# Fitting a nanobody to the surface of a VapC toxin

The site considered here, on a bacterial type II toxin-antitoxin system VapC family toxin, poses a problem of mixed chemistry. Aromatic and aliphatic side chains from its helices lie beside polar residues and loops with exposed backbone. A binder must cover the nonpolar surface without burying polar groups that then lack a partner.

Target sequence: MSSRLLLDTHVALWWFSANPRLNAESLEEIAQSECWLSAASVWEVAIKFKLGKLPITPTAFLVAANVGGFRLLNITPSHTIATADLPVFHSDPFDRLLLAQAKLEKLTLITADNTLLAYGKNVRCL

Starting nanobody: QVQLVETGGGLVQAGGSLRLSCVASGGTFVILSMGWFRQAPGKERDFVAGILIIGGYTYYQDSVKGRFTISRDNAKNTVYLQMNSLKPEDTAVYYCKAFVAPASSRRHVDLVWGRGTLVTVSS

Predicted starting complex, target first:
Amino acid sequence: MSSRLLLDTHVALWWFSANPRLNAESLEEIAQSECWLSAASVWEVAIKFKLGKLPITPTAFLVAANVGGFRLLNITPSHTIATADLPVFHSDPFDRLLLAQAKLEKLTLITADNTLLAYGKNVRCL
Amino acid sequence: QVQLVETGGGLVQAGGSLRLSCVASGGTFVILSMGWFRQAPGKERDFVAGILIIGGYTYYQDSVKGRFTISRDNAKNTVYLQMNSLKPEDTAVYYCKAFVAPASSRRHVDLVWGRGTLVTVSS
């Protein structure tokens, strides 16, 4: 049995990179799990690339996800509607969309941001 | 099975520069990322720098940021570590590491290491 994980944008980038911010246990757990990456993360990369804040293109980010065996999660109207039901603990629209998607799609959101733990048991912080 | 070979190590005076190379070869493989670690005598291997092969995203240990630069040549399956402003504390065996793309339906971590190249920085 494997977990069904939705990685936030930074965690996904760290995993593709085998970045040491991911300890060996986390790297292996994610490797053994059914992993998803949202179109919201690709959109976040596009914004940060355009702003000069992240040097990877959204196309390259998506190719890395495909090579890494990630499943891609589209954004639906149901996902966006569900963001309205989230408590106002966190204002970042990308995080709120990922939280809503994880809840609706029954995925565990993996994040480096411990403030997201307030949203419930379907959120895990590295 | 991917194999990694490091070159470019040697003796250099403090303040000098060296460029390390790591060539990946062998079998059929897709590499997601490559990086450099180092091991000083009596110490654990420490991370130095890494690069995502697709897209060229780089990341560094704080102590080498601004002095070391990792880069890639995807046509040659090679990454480089340019080491400038070298200090005696940079003396170590430098190891190349590769993260090989997992199998599609059953994913496994496959971290491959090179044999290392010695860098000695004299004061």

All structures here are modeled, and every effect on binding is a prediction drawn from them rather than a measurement. Residues are numbered sequentially along each chain, without an antibody numbering scheme. Each mutation is made in the binder, on the best sequence so far, called the working design.

## 1. L111D

Leu111, in the binder's CDR3, only grazes target Ala18 and Leu27. Predicted binding strength for L111D seems far lower than for the working design. The variant has no reliable placement on the target, perhaps because a carboxylate is costly to desolvate beside nonpolar residues.

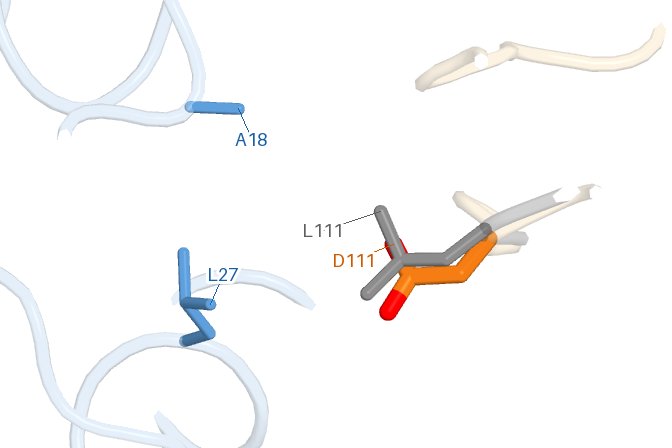
L111D near target Ala18 and Leu27, with the old side chain gray, the new one orange and target residues blue. Only one of the repeated predictions is pictured each time, with dashes for its possible hydrogen bonds; the discussion ignores those that don't recur across predictions.

## 2. S33I

Ser33 in CDR1 hydrogen-bonds to the backbone of target Phe16 and Ser17 and rests against Ser17. With S33I, binding probably deteriorates sharply, and the model finds no convincing complex. Isoleucine lacks the hydroxyl, and its branched bulk may not fit so near the target's backbone.

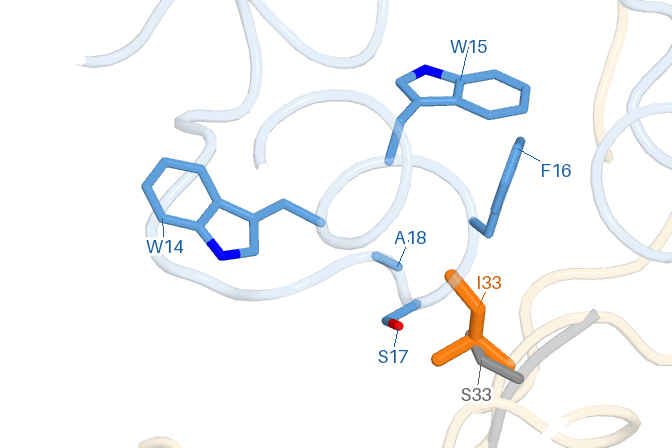
S33I, laid onto the earlier design's pose, with target Trp15, Phe16 and Ser17.

## 3. F99L

Phe99 in CDR3 lies against target Trp15, Phe16 and Ala18. F99L is predicted to be a strongly affinity-reducing change, leaving the binder's position uncertain. Leucine is also hydrophobic, so the ring's size and flat shape probably matter here.

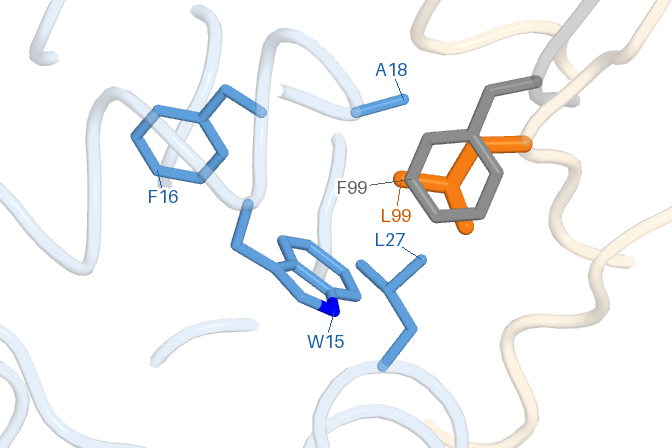
F99L with target Trp15, Phe16, Ala18 and Leu27.

## 4. R107V

Arg107 in CDR3 hydrogen-bonds to the backbone of target Ile30, Ala31 and Gly68, and contacts Ala31 and Cys35. R107V likely makes the nanobody a much looser binder than the working design. No dependable binding mode emerges, plausibly because valine has neither the reach nor the donors to engage backbone carbonyls.

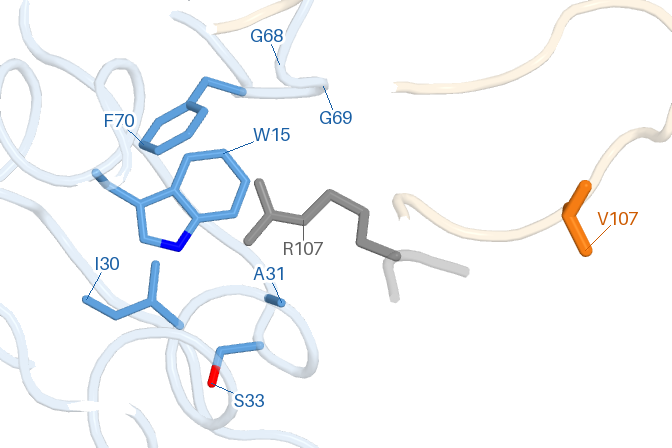
R107V, laid onto the earlier design's pose, with target Ile30, Ala31 and Gly68.

## 5. H108E

His108 in CDR3 brushes target Ala31 and Gln32. Compared with the working design, H108E produces much looser predicted binding and no well-defined complex. Such light contacts explain little, although the new negative charge may be repelled by target Glu28 on the same helix.

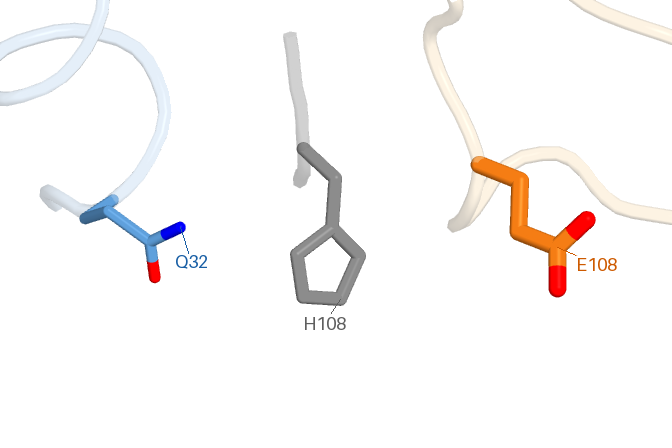
H108E, laid onto the earlier design's pose, with target Gln32.

## 6. G55W

Gly55 in CDR2 makes only glancing contact with target Pro55 and Ala60. The G55W variant is expected to bind far less strongly than the working design, and cannot be placed with confidence. The indole may have no room, or the loop may need a backbone conformation that favors glycine.

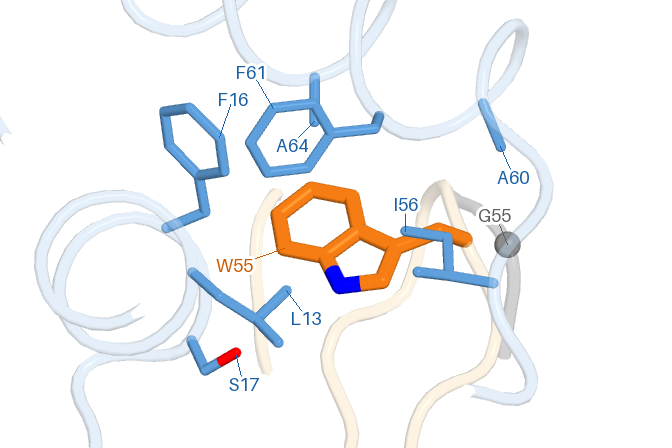
G55W, laid onto the earlier design's pose, with target Phe16, Ile56 and Ala60.

## 7. L52Y

Leu52 in CDR2 sits against target Phe16. Modeled binding strength for L52Y seems far below that of the working design. No trustworthy arrangement results, suggesting that a space suited to leucine cannot take a longer, rigid ring with a polar tip.

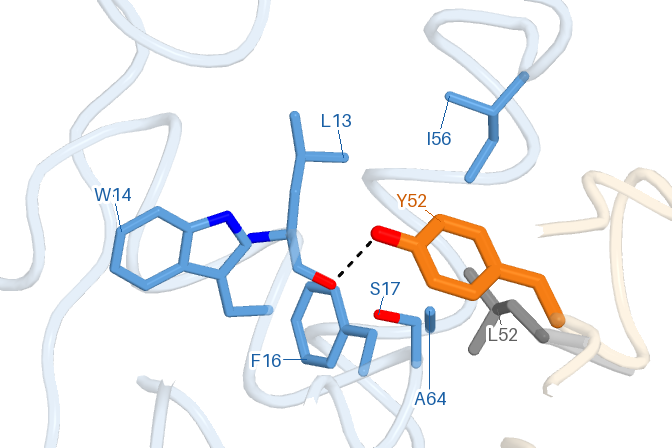
L52Y with target Leu13, Phe16 and Ser17.

## 8. Y57H

Tyr57 in CDR2 covers target Leu13 and Pro55. For Y57H, binding probably deteriorates severely, and the geometry of the complex becomes doubtful. The smaller, more polar imidazole is presumably a poor cover for these nonpolar residues.

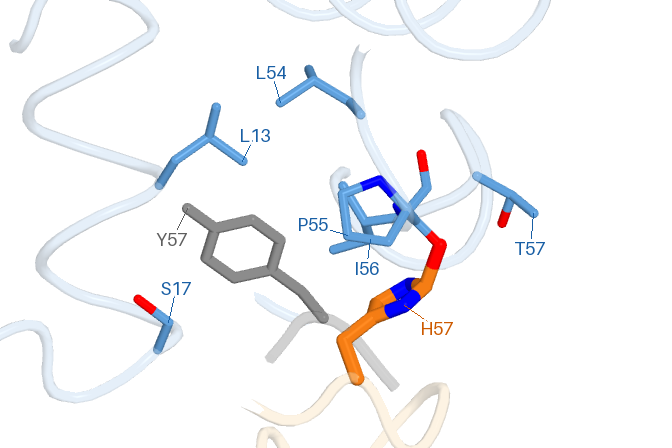
Y57H with target Leu13, Leu54 and Pro55.

## 9. L111K

L111K places a positive charge where binder Leu111 lightly meets target Ala18 and Leu27. It is predicted to reduce affinity greatly, with no credible docking. Since aspartate fares similarly, the likely cause is the exchange of a hydrophobic side chain for a charge of either sign.

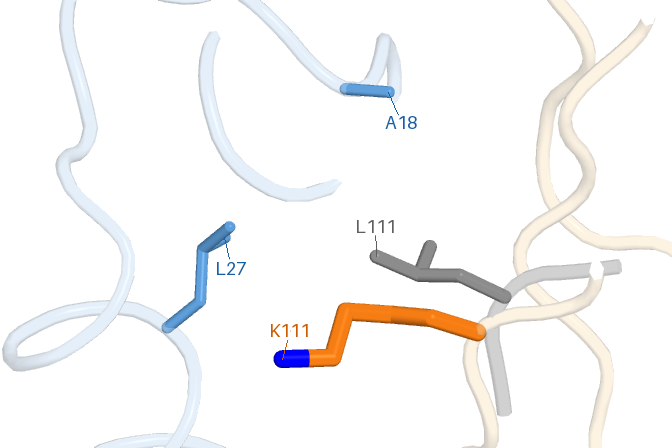
L111K with target Ala18 and Leu27.

## 10. S105R

Ser105 in CDR3 has no persistent contact with the target. S105R likely makes the nanobody a tighter binder, and the variant becomes the working design. Arg105 has no lasting partner either, although binder Leu32 gains contact with target Gly68. The effect may be indirect, since these contacts do not clearly explain it.

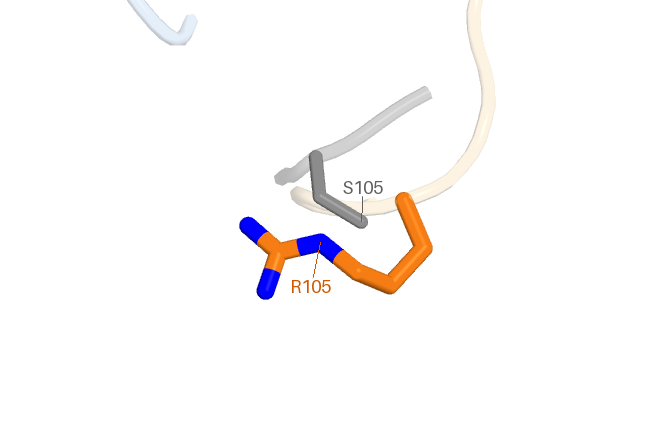
S105R, with no target residue close enough to be drawn.

## 11. Y59H

Tyr59 in CDR2 hydrogen-bonds to the backbone of target Ser17 and leans on Ser17 and Asn19. Y59H produces far looser predicted binding than the working design, without a settled orientation. Histidine's smaller, polar ring may fail to reproduce tyrosine's fit against this surface.

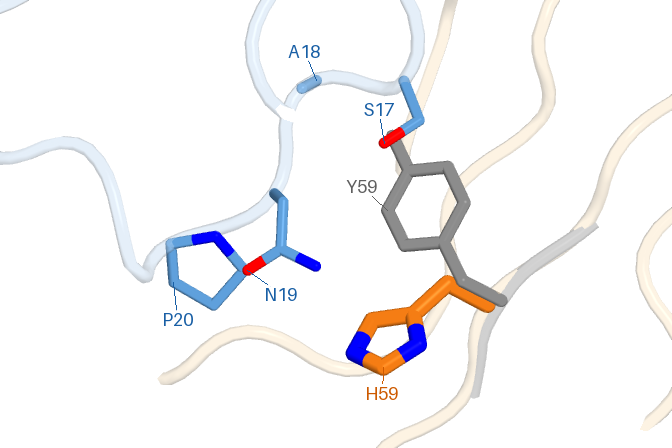
Y59H with target Ser17, Asn19 and Pro20.

## 12. L32M

Leu32 in CDR1 now contacts target Val67 and Gly68. The L32M variant is expected to bind more strongly than the working design, and replaces it, retaining S105R. Met32 keeps Gly68 and exchanges Val67 for Phe16. Its flexible, unbranched chain probably reaches the aromatic ring more easily, and sulfur interacts well with such rings.

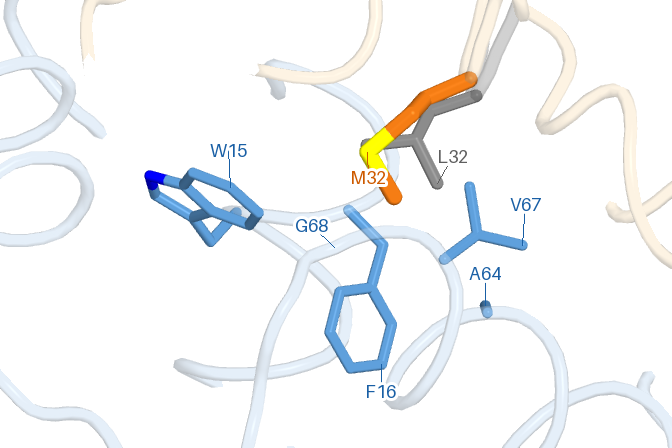
L32M with target Phe16, Val67 and Gly68.

## 13. Y59M

Y59M removes the ring and hydroxyl with which binder Tyr59 engages target Ser17 and Asn19. Its predicted binding strength seems far lower than that of the working design. Met59 still touches both residues but loses the backbone hydrogen bond. Either the missing bond or the missing ring could be responsible.

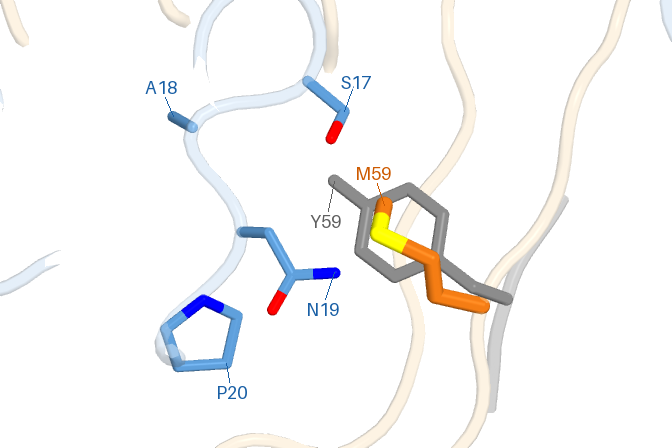
Y59M with target Ser17, Asn19 and Pro20.

## 14. F99L

F99L returns with Arg105 and Met32 in place, while Phe99 still meets target Trp15, Phe16 and Ala18. Binding probably deteriorates markedly again. Leu99 retains only Ala18, and binder Pro102 also loses Trp15. Binder Val109 gains Trp15 but gives up Leu27 and its backbone hydrogen bond to Glu28. The ring therefore appears both to cover the target's aromatic residues and to hold CDR3 in position.

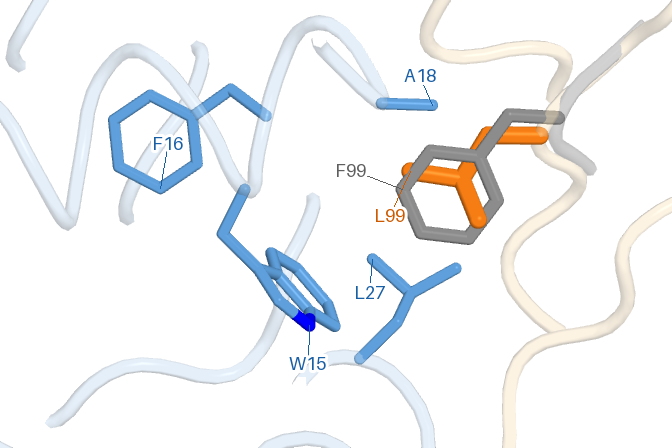
F99L in the later working design, with target Trp15, Phe16, Ala18 and Leu27.

## 15. Y59F

Y59F removes only the hydroxyl from binder Tyr59, which contacts target Ser17 and Asn19 and hydrogen-bonds to the Ser17 backbone. It is predicted to be an affinity-enhancing change and is carried forward. Phe59 loses the bond but stays against both residues, while binder His108 gains a hydrogen bond to target Gln32. Taken with the histidine and methionine variants, this suggests that the six-membered aromatic ring matters and the hydroxyl is dispensable.

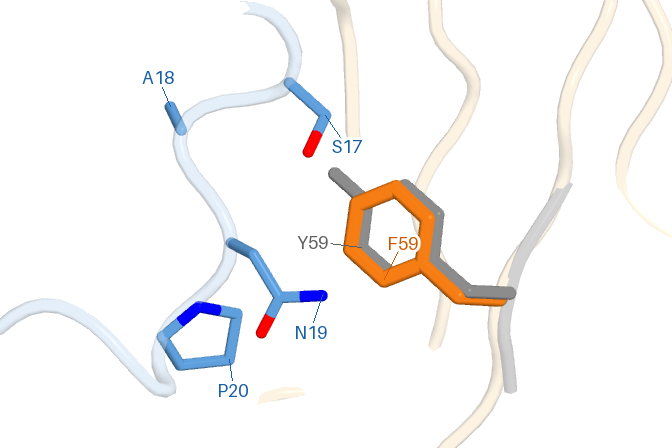
Y59F with target Ser17, Asn19 and Pro20.

## What the target asks of a binder

The best design combines S105R, L32M and Y59F. It is predicted to bind far better than the starting nanobody, with a confidently modeled interface.

Final sequence: QVQLVETGGGLVQAGGSLRLSCVASGGTFVIMSMGWFRQAPGKERDFVAGILIIGGYTFYQDSVKGRFTISRDNAKNTVYLQMNSLKPEDTAVYYCKAFVAPASRRRHVDLVWGRGTLVTVSS

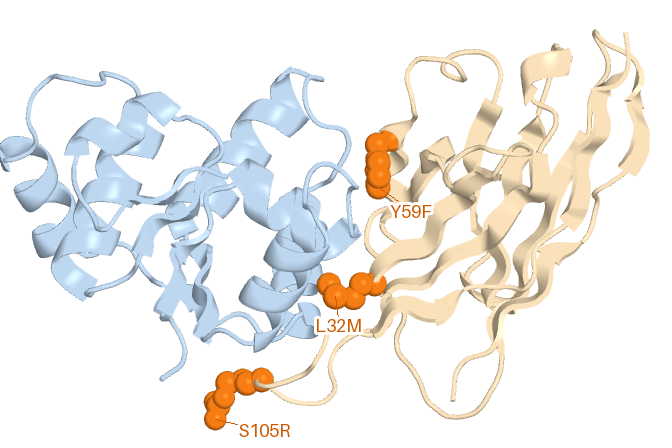
The whole final complex, with the target pale blue, the binder pale orange and side chains that differ from the start as orange spheres.

The predictions favor close coverage of the target's Trp15 to Asn19 stretch. On the binder, this means phenylalanine at 99 and 59, flexible methionine at 32, compact leucine at 52 and a small hydrogen-bonding serine at 33. Binder Tyr57 extends the interface over target Leu13, Leu54 and Pro55, while the unmutated Ile54 covers the helix from Ala60 to Val67.

In CDR3, the models favor hydrophobic Val109 and Leu111 against target Leu27, with His108 hydrogen-bonding to Glu28 and Gln32. Arginine is preferred to valine at 107, although its initial contacts are not evident in the final model. It is also preferred to serine at 105, for unclear reasons, as it ends up near the like charge of target Arg71.

The predictions disfavor charge at binder position 111, glutamate at 108, added bulk at 33, 52 and 55, and smaller or nonaromatic replacements for the rings at 57, 59 and 99. Even lightly contacting positions can be sensitive, whereas a hydrogen bond can be given up at 59 provided the six-membered ring remains.